# An antibody Fv against the loop and helices of CbpM

The surface that this antibody covered on the chaperone modulatory protein CbpM, from Pseudomonadaceae, combined an exposed loop, a partly nonpolar helical patch and a long helical stretch rich in glutamate. All structures and binding outcomes described here were computed, and none was tested by experiment.

Target sequence: MSSVYISFSELCQCVSMSEAQVMDLVEQGVLRPETGVQREEWRFSHIALTVVGRAERLHHQLSVDWADMPLVLELLEELTELRAENSMLKQRLNRFLVDEN

Starting Fv: VH: QVQLVQSGAEVKKPGASVKVSCKASGYTDDFRGMNWMRQAPGQGLEWMGWIRALTGRITYADKFQGRVTFTLDTSISTAYMELSRLRSDDTAVYYCARGLGLTIPRAAYYWGQGTLVTVSS VL: DVVMTQSPLSLPVTLGQPASISCRSSQSVVEDDDEIYMHWYLQKPGQSPQLLIYLVSYLSSGVPDRFSGSGSGTDFTLKISRVEAEDVGVYYCMQSLILPHTFGQGTKLEIK

Predicted structure:
Amino acid sequence: MSSVYISFSELCQCVSMSEAQVMDLVEQGVLRPETGVQREEWRFSHIALTVVGRAERLHHQLSVDWADMPLVLELLEELTELRAENSMLKQRLNRFLVDEN
Amino acid sequence: QVQLVQSGAEVKKPGASVKVSCKASGYTDDFRGMNWMRQAPGQGLEWMGWIRALTGRITYADKFQGRVTFTLDTSISTAYMELSRLRSDDTAVYYCARGLGLTIPRAAYYWGQGTLVTVSS
Amino acid sequence: DVVMTQSPLSLPVTLGQPASISCRSSQSVVEDDDEIYMHWYLQKPGQSPQLLIYLVSYLSSGVPDRFSGSGSGTDFTLKISRVEAEDVGVYYCMQSLILPHTFGQGTKLEIK
């Protein structure tokens, strides 16, 4: 599938976050446009919709403050990575134990 | 938009150490962390490890464990990779690389220009 | 470590013809949320690698749409619908789900 770019304005329209809140994710480096210097020119990968949707759910469902959202999103990404590695290491260990039996 | 500028080429003797710097600058300088890769002459790419700025957590590929050290100086947006007890088969171009926030997850998006380290007696 | 195996390792192609590169992982690189952490890089002669395709099929900025990526499970394919001279270089697949991150051996694409 060819790339589909999302503008800053489109991101804001797809969620109930304010422009200031979405802009904070950009300023904190959670969201980065692939191209564009001025905000009007920014083009984001469509994965950006997934990120802002997750932020919205964390805020509404778990009461995560917007000020803490960049940190929480980064920590969840690292947690996801660690969980996947832990799962794989457990599979390797189980395979080793079965092979010895 | 983000630019990674690495330190210059180095020539070292076996047994020495080398420290390569990687300075980030550009549009958003939030410095999330840094991947390090290397490429021996005529060979493929090899991931050496990653340091994460938020938690300081470091992962070294097993091959380099015990010989490589990653550090960050967030005040000047600079990552460092130091490789000790150099051998001739450590001759390679060393690259730093970082991602594009969470919008292109776990992919090295910005790459430095590379630093040639030559180890010869 | 997850082994990424590319085929072919050398790919001579006539200008204007299609090209296809295969990559197979030794284990799944799919997260529970169905994201597939497999990417393609191109290293043109004398340059640093550049991200070409991320998450199997998304084109990085500036990559022409004659490039496409596909795959699932452990089998992945990069295709170029019409090879141009600027496509010359070494193509690497790479997985970033399991640490350590690992690259394929590289496929050298050249014009015959």

Binder residues carry the prefix H: or L: for the heavy or light chain, and target residues carry none. Numbering is sequential along each chain and follows no antibody scheme.

In the starting model, CDR-H3 lay along the target loop from V30 to E34, CDR-H2 faced the glutamates around E78, and CDR-L2 covered H46 and I47. Each candidate was made from the best design so far and compared with it.

## The rim of the interface

The first candidate carried L:S61F in CDR-L2, where the serine touched E34 and hydrogen-bonded to it through its own backbone. Predicted binding was improved, and the substitution was kept. The phenylalanine preserved those contacts, rested against Y5 and T35, and added a backbone hydrogen bond to Y5. Its ring probably buried surface that serine was too small to reach.

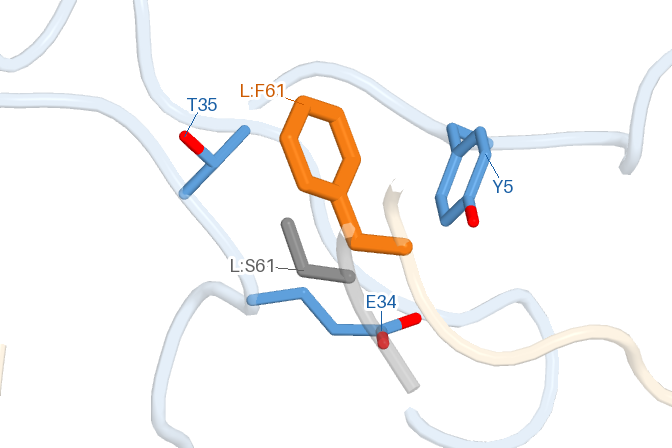
L:S61F beside Y5, E34 and T35, with the old side chain in gray, the new one in orange and target residues in blue. Only one of the repeated predictions is pictured each time, with dashes for its possible hydrogen bonds; the text follows the consensus of the predictions, so the two can differ.

In CDR-H1, H:F31Y added a hydroxyl to a ring that had no consistent contact with the target. Predicted binding was essentially unchanged, so phenylalanine stayed. The tyrosine touched E74, and H:R52 gained a salt bridge to the same glutamate, but these additions brought no evident advantage.

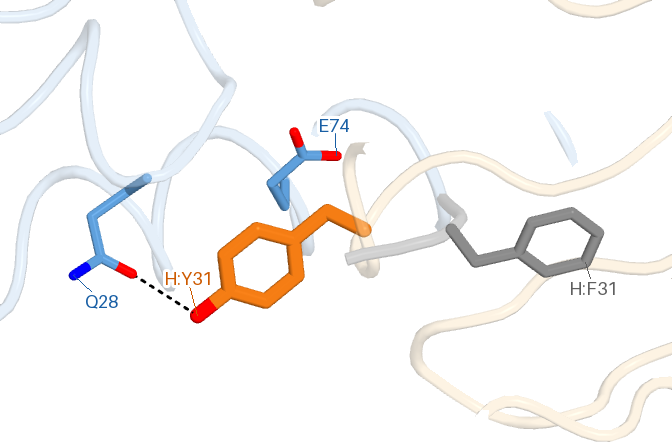
H:F31Y with target Q28 and E74, the earlier binder superimposed on the new pose.

L:L97Y replaced a CDR-L3 leucine that only grazed A84. The predicted effect was neutral, and leucine was retained. Tyrosine made the same marginal contact, suggesting that the extra bulk found little to cover.

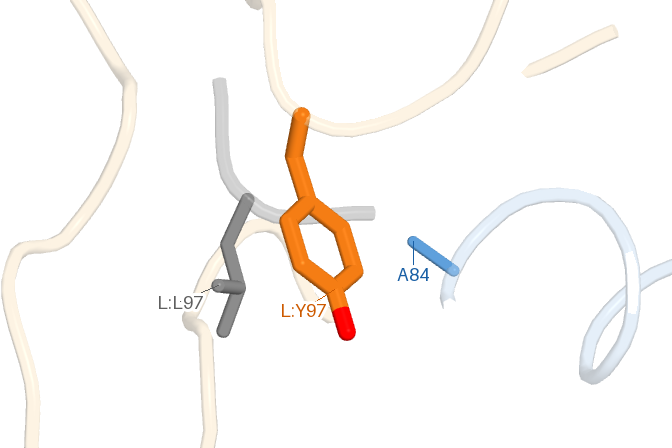
L:L97Y near target A84.

## CDR-H3 and the light-chain loops

H:R106Y exchanged the CDR-H3 arginine that formed a salt bridge with E77. This candidate was expected to be a much weaker binder and was discarded. It could not be placed reliably on the target, so its contacts were unknown. A likely cause was the loss of a positive charge facing an acidic helix, a role that neutral tyrosine could not fill.

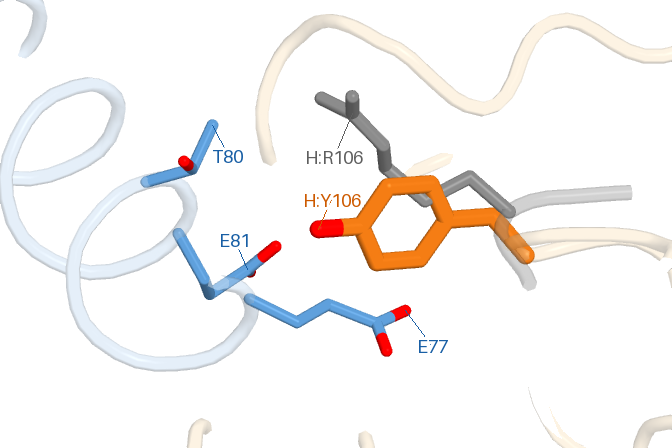
H:R106Y with target E77, T80 and E81.

L:F61N revisited the phenylalanine lying against Y5, E34 and T35. Predicted binding was reduced, and phenylalanine remained. Asparagine still touched E34 and T35, but the Y5 contact and the backbone hydrogen bonds disappeared, as did the contact of H:L54 with E74. Like serine, this small polar residue apparently could not span the patch as the ring did.

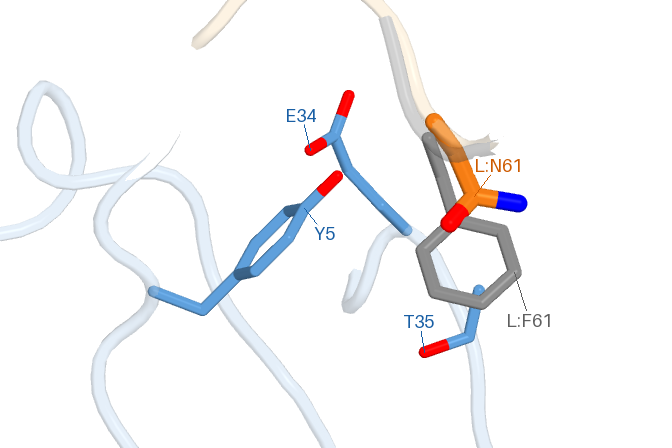
L:F61N beside target Y5, E34 and T35.

Back in CDR-H3, H:L100W altered a leucine seated against R32 and E34. The predicted effect was strongly negative, and the substitution was dropped. No dependable binding geometry emerged. The indole may have been too large for the space against the target loop, although there were no reliable contacts to confirm this.

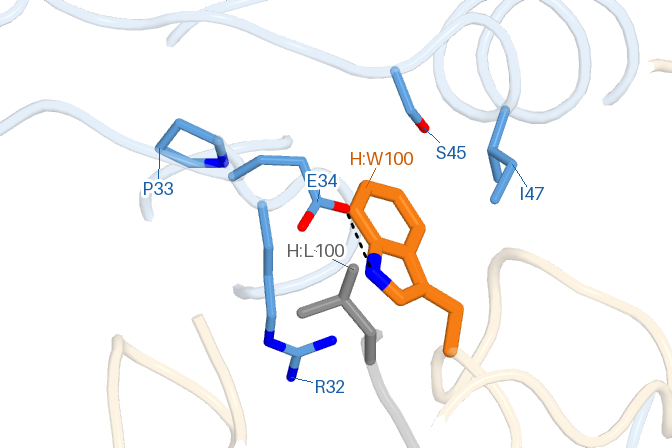
H:L100W with target R32, P33, E34, S45 and I47.

L:L99T changed a CDR-L3 leucine that by then contacted A84, E85 and M88. The candidate was expected to be a stronger binder and became the best design so far. Threonine touched E81 and hydrogen-bonded to E85, plausibly a better match for this acidic surface.

The heavy chain's contacts shifted too. H:L54 reached P70 and H:T55 reached E74 and L75, while the H:R32 salt bridge to E74, the H:W50 contact with E81 and the H:T59 hydrogen bond to E85 were lost. The benefit may therefore have come partly from a wider resettling.

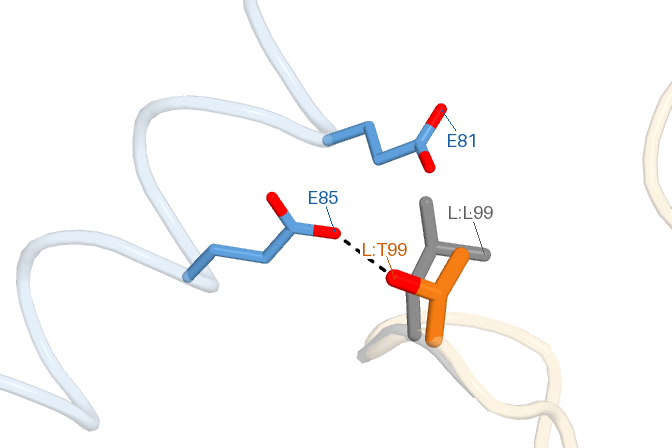
L:L99T with target E81 and E85, the earlier binder superimposed on the new pose.

H:Y109H replaced a CDR-H3 tyrosine that both leaned on E34 and hydrogen-bonded to it. Predicted binding was reduced, so tyrosine was kept. Histidine still touched E34 but made no hydrogen bond, probably because it lacked the reach of the phenolic hydroxyl. H:L100 also lost contact with P33, H:L102 with P70 and H:T55 with L75.

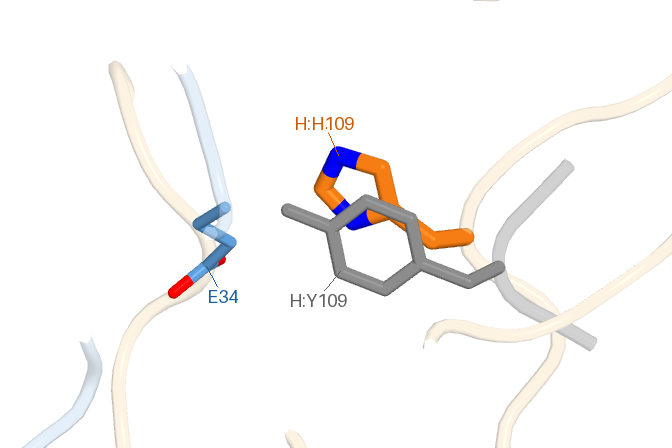
H:Y109H next to target E34.

## The far end of the helix and the surroundings of E34

In CDR-L1, L:Q27F replaced a glutamine that touched M88. The predicted effect was positive, and the substitution joined L:S61F and L:L99T. The ring lay across S87, M88 and Q91, and methionine's flexible, polarizable side chain probably made a good aromatic partner. Elsewhere, H:T55 gave up L75 but gained hydrogen bonds to E74, and L:E35 formed a salt bridge with R54.

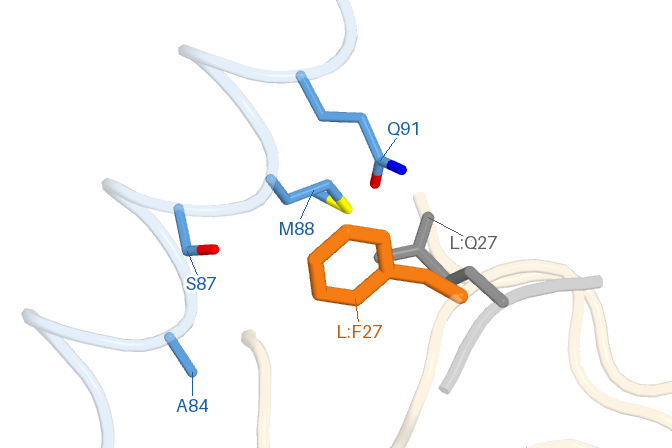
L:Q27F with target A84, S87, M88 and Q91.

H:L100D put a carboxylate in place of the leucine that now lay along R32, P33 and E34. Predicted binding was sharply reduced, and leucine stayed. Aspartate formed a salt bridge with R32, but it no longer nestled against P33 and E34, and its charge sat close to that of E34. The hydrogen bonds from L:Y54 to E34 and from H:T55 to E74 also vanished. Repulsion and the cost of burying a charge probably outweighed the new ion pair. Together with the tryptophan result, this pointed to a site suited to a medium-sized nonpolar residue.

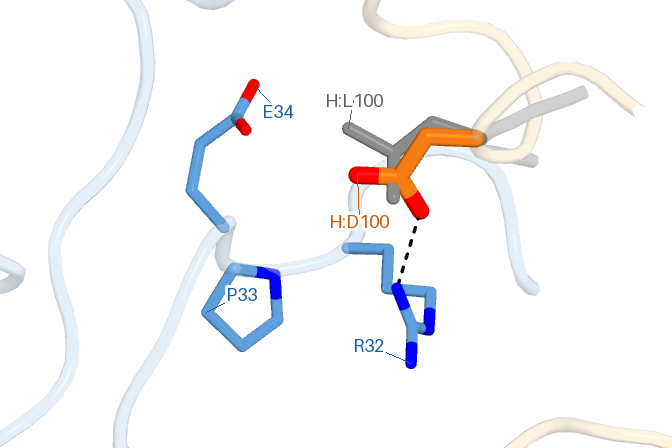
H:L100D against target R32, P33 and E34.

L:Y54L altered a framework tyrosine that rested on E34 and hydrogen-bonded to both E34 and S45. The result was expected to be a far weaker binder and was set aside. Leucine touched I47 instead. Despite some new CDR-H3 contacts, H:T103 lost its hydrogen bond to the R32 backbone, H:R106 lost a salt bridge to E81, and H:R98 came near the similarly charged R32. The tyrosine's polar contacts seemed to help position the neighboring CDR-H3.

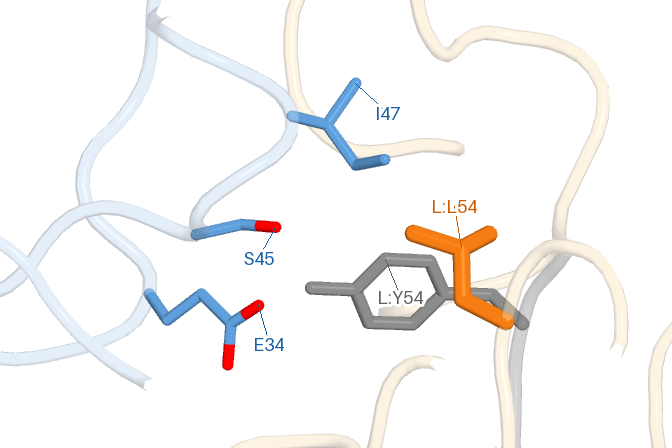
L:Y54L with target E34, S45 and I47.

## The loop backbone and its flanking helices

H:T103N changed a CDR-H3 threonine that hydrogen-bonded to the backbone of V30 and R32 and touched A48. Predicted binding was about the same, and threonine was retained. Asparagine kept the R32 bond and the A48 contact, touched L31, and bonded to S45 through its backbone, while H:L102 took over the backbone pairing with V30. Another small polar side chain could evidently do similar work.

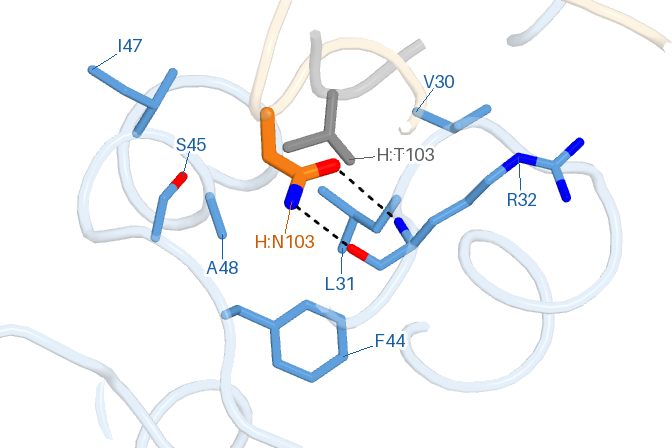
H:T103N among target V30, L31, R32, S45 and A48.

H:T103V replaced the same backbone-bonded threonine with a residue of nearly identical shape. Here the predicted effect was negative, and valine was not adopted. It contacted L31, I47 and A48 but made no hydrogen bonds, and the salt bridges from H:R52 to E78 and from H:R106 to E81 were lost. Since only a hydroxyl had become a methyl, the hydroxyl was probably what mattered.

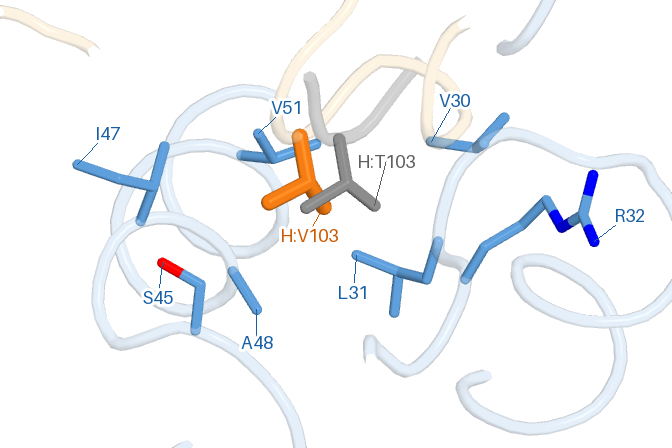
H:T103V among target V30, L31, R32, I47 and A48.

In CDR-L2, L:L55S shortened a leucine that sat against I47. Predicted binding was little changed, and leucine remained. Serine scarcely reached I47, while heavy-chain contacts were both gained and lost, with H:L54 meeting G29 and V30 and H:R52 losing its salt bridge to E78. This particular hydrophobic contact appeared dispensable.

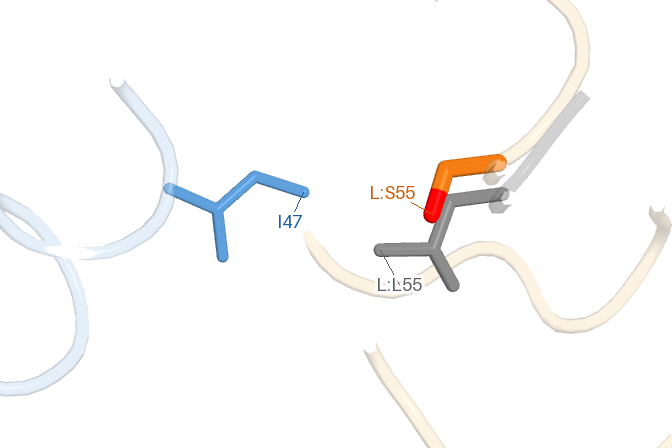
L:L55S beside target I47.

H:R52Y exchanged the CDR-H2 arginine that lay against E78 and formed salt bridges with E78 and E81. The candidate was expected to be a weaker binder and was not kept. Tyrosine still touched E78 and hydrogen-bonded to E81, but H:R57 lost its salt bridge to E78 and H:T55 a hydrogen bond to E74. A neutral donor was probably an incomplete replacement for a cation among clustered carboxylates.

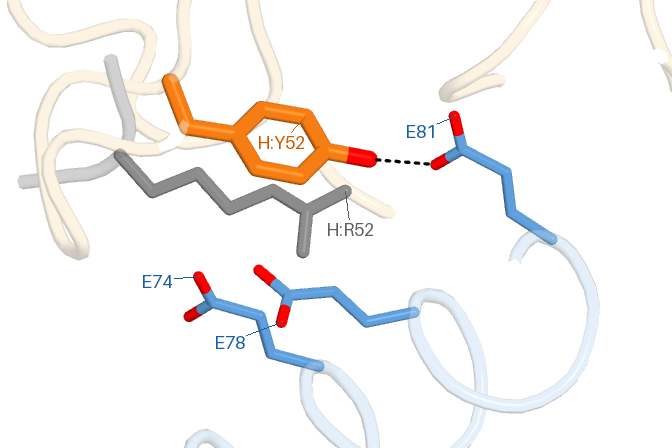
H:R52Y with target E74, E78 and E81.

H:T103F placed an aromatic ring where threonine bonded to the V30 and R32 backbone and touched A48. Predicted binding was reduced, leaving threonine in place. Phenylalanine spread over L31, R32, S45, I47 and V51 without hydrogen bonding, and H:R98 approached the positive charge of R32. As with valine, broader nonpolar contact apparently did not repay the loss of bonds to the loop backbone.

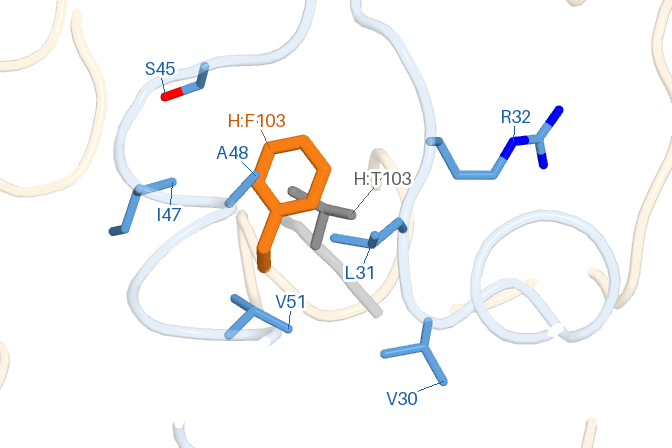
H:T103F among target L31, R32, S45, I47 and V51.

## The interface as a whole

The best design overall combined L:S61F, L:L99T and L:Q27F. It was expected to be a much stronger binder than the starting Fv, although its interface was modelled with only moderate confidence.

Final Fv: VH: QVQLVQSGAEVKKPGASVKVSCKASGYTDDFRGMNWMRQAPGQGLEWMGWIRALTGRITYADKFQGRVTFTLDTSISTAYMELSRLRSDDTAVYYCARGLGLTIPRAAYYWGQGTLVTVSS VL: DVVMTQSPLSLPVTLGQPASISCRSSFSVVEDDDEIYMHWYLQKPGQSPQLLIYLVSYLSFGVPDRFSGSGSGTDFTLKISRVEAEDVGVYYCMQSLITPHTFGQGTKLEIK

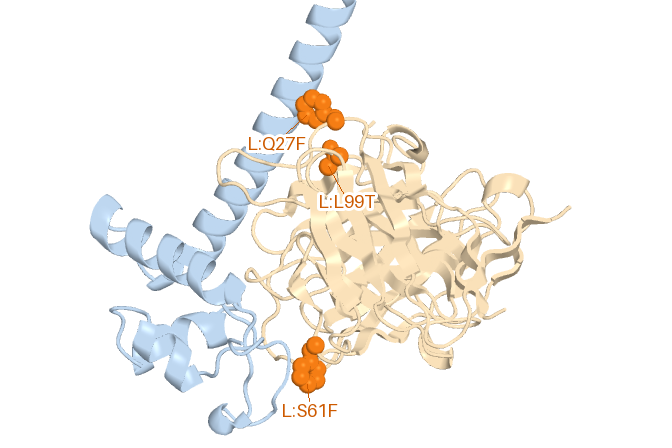
The final complex, with the target in pale blue, the binder in pale orange and the side chains of L:S61F, L:L99T and L:Q27F as orange spheres.

The predictions favored a binder closely matched to the target loop from V30 to E34. This meant a medium-sized aliphatic side chain at H:100, a small hydrogen-bonding one such as threonine or asparagine at H:103, and tyrosines at L:54 and H:109 to bond with E34. Along the acidic helix, they favored arginines at H:52 and H:106 opposite E77, E78 and E81, with threonine at L:99 beside E85. At the edges, phenylalanine was preferred at L:61, against Y5 and T35, and at L:27, against M88 and its neighbors. H:31, L:55 and L:97 were indifferent to the substitutions tried.

The changes to avoid, by the same predictions, were trading either arginine for tyrosine, removing the hydroxyls that bonded to E34, placing great bulk or negative charge at H:100, and making H:103 nonpolar. Added aromatic surface improved predicted binding only at the periphery, where it found more target to cover without displacing a salt bridge or a side-chain hydrogen bond.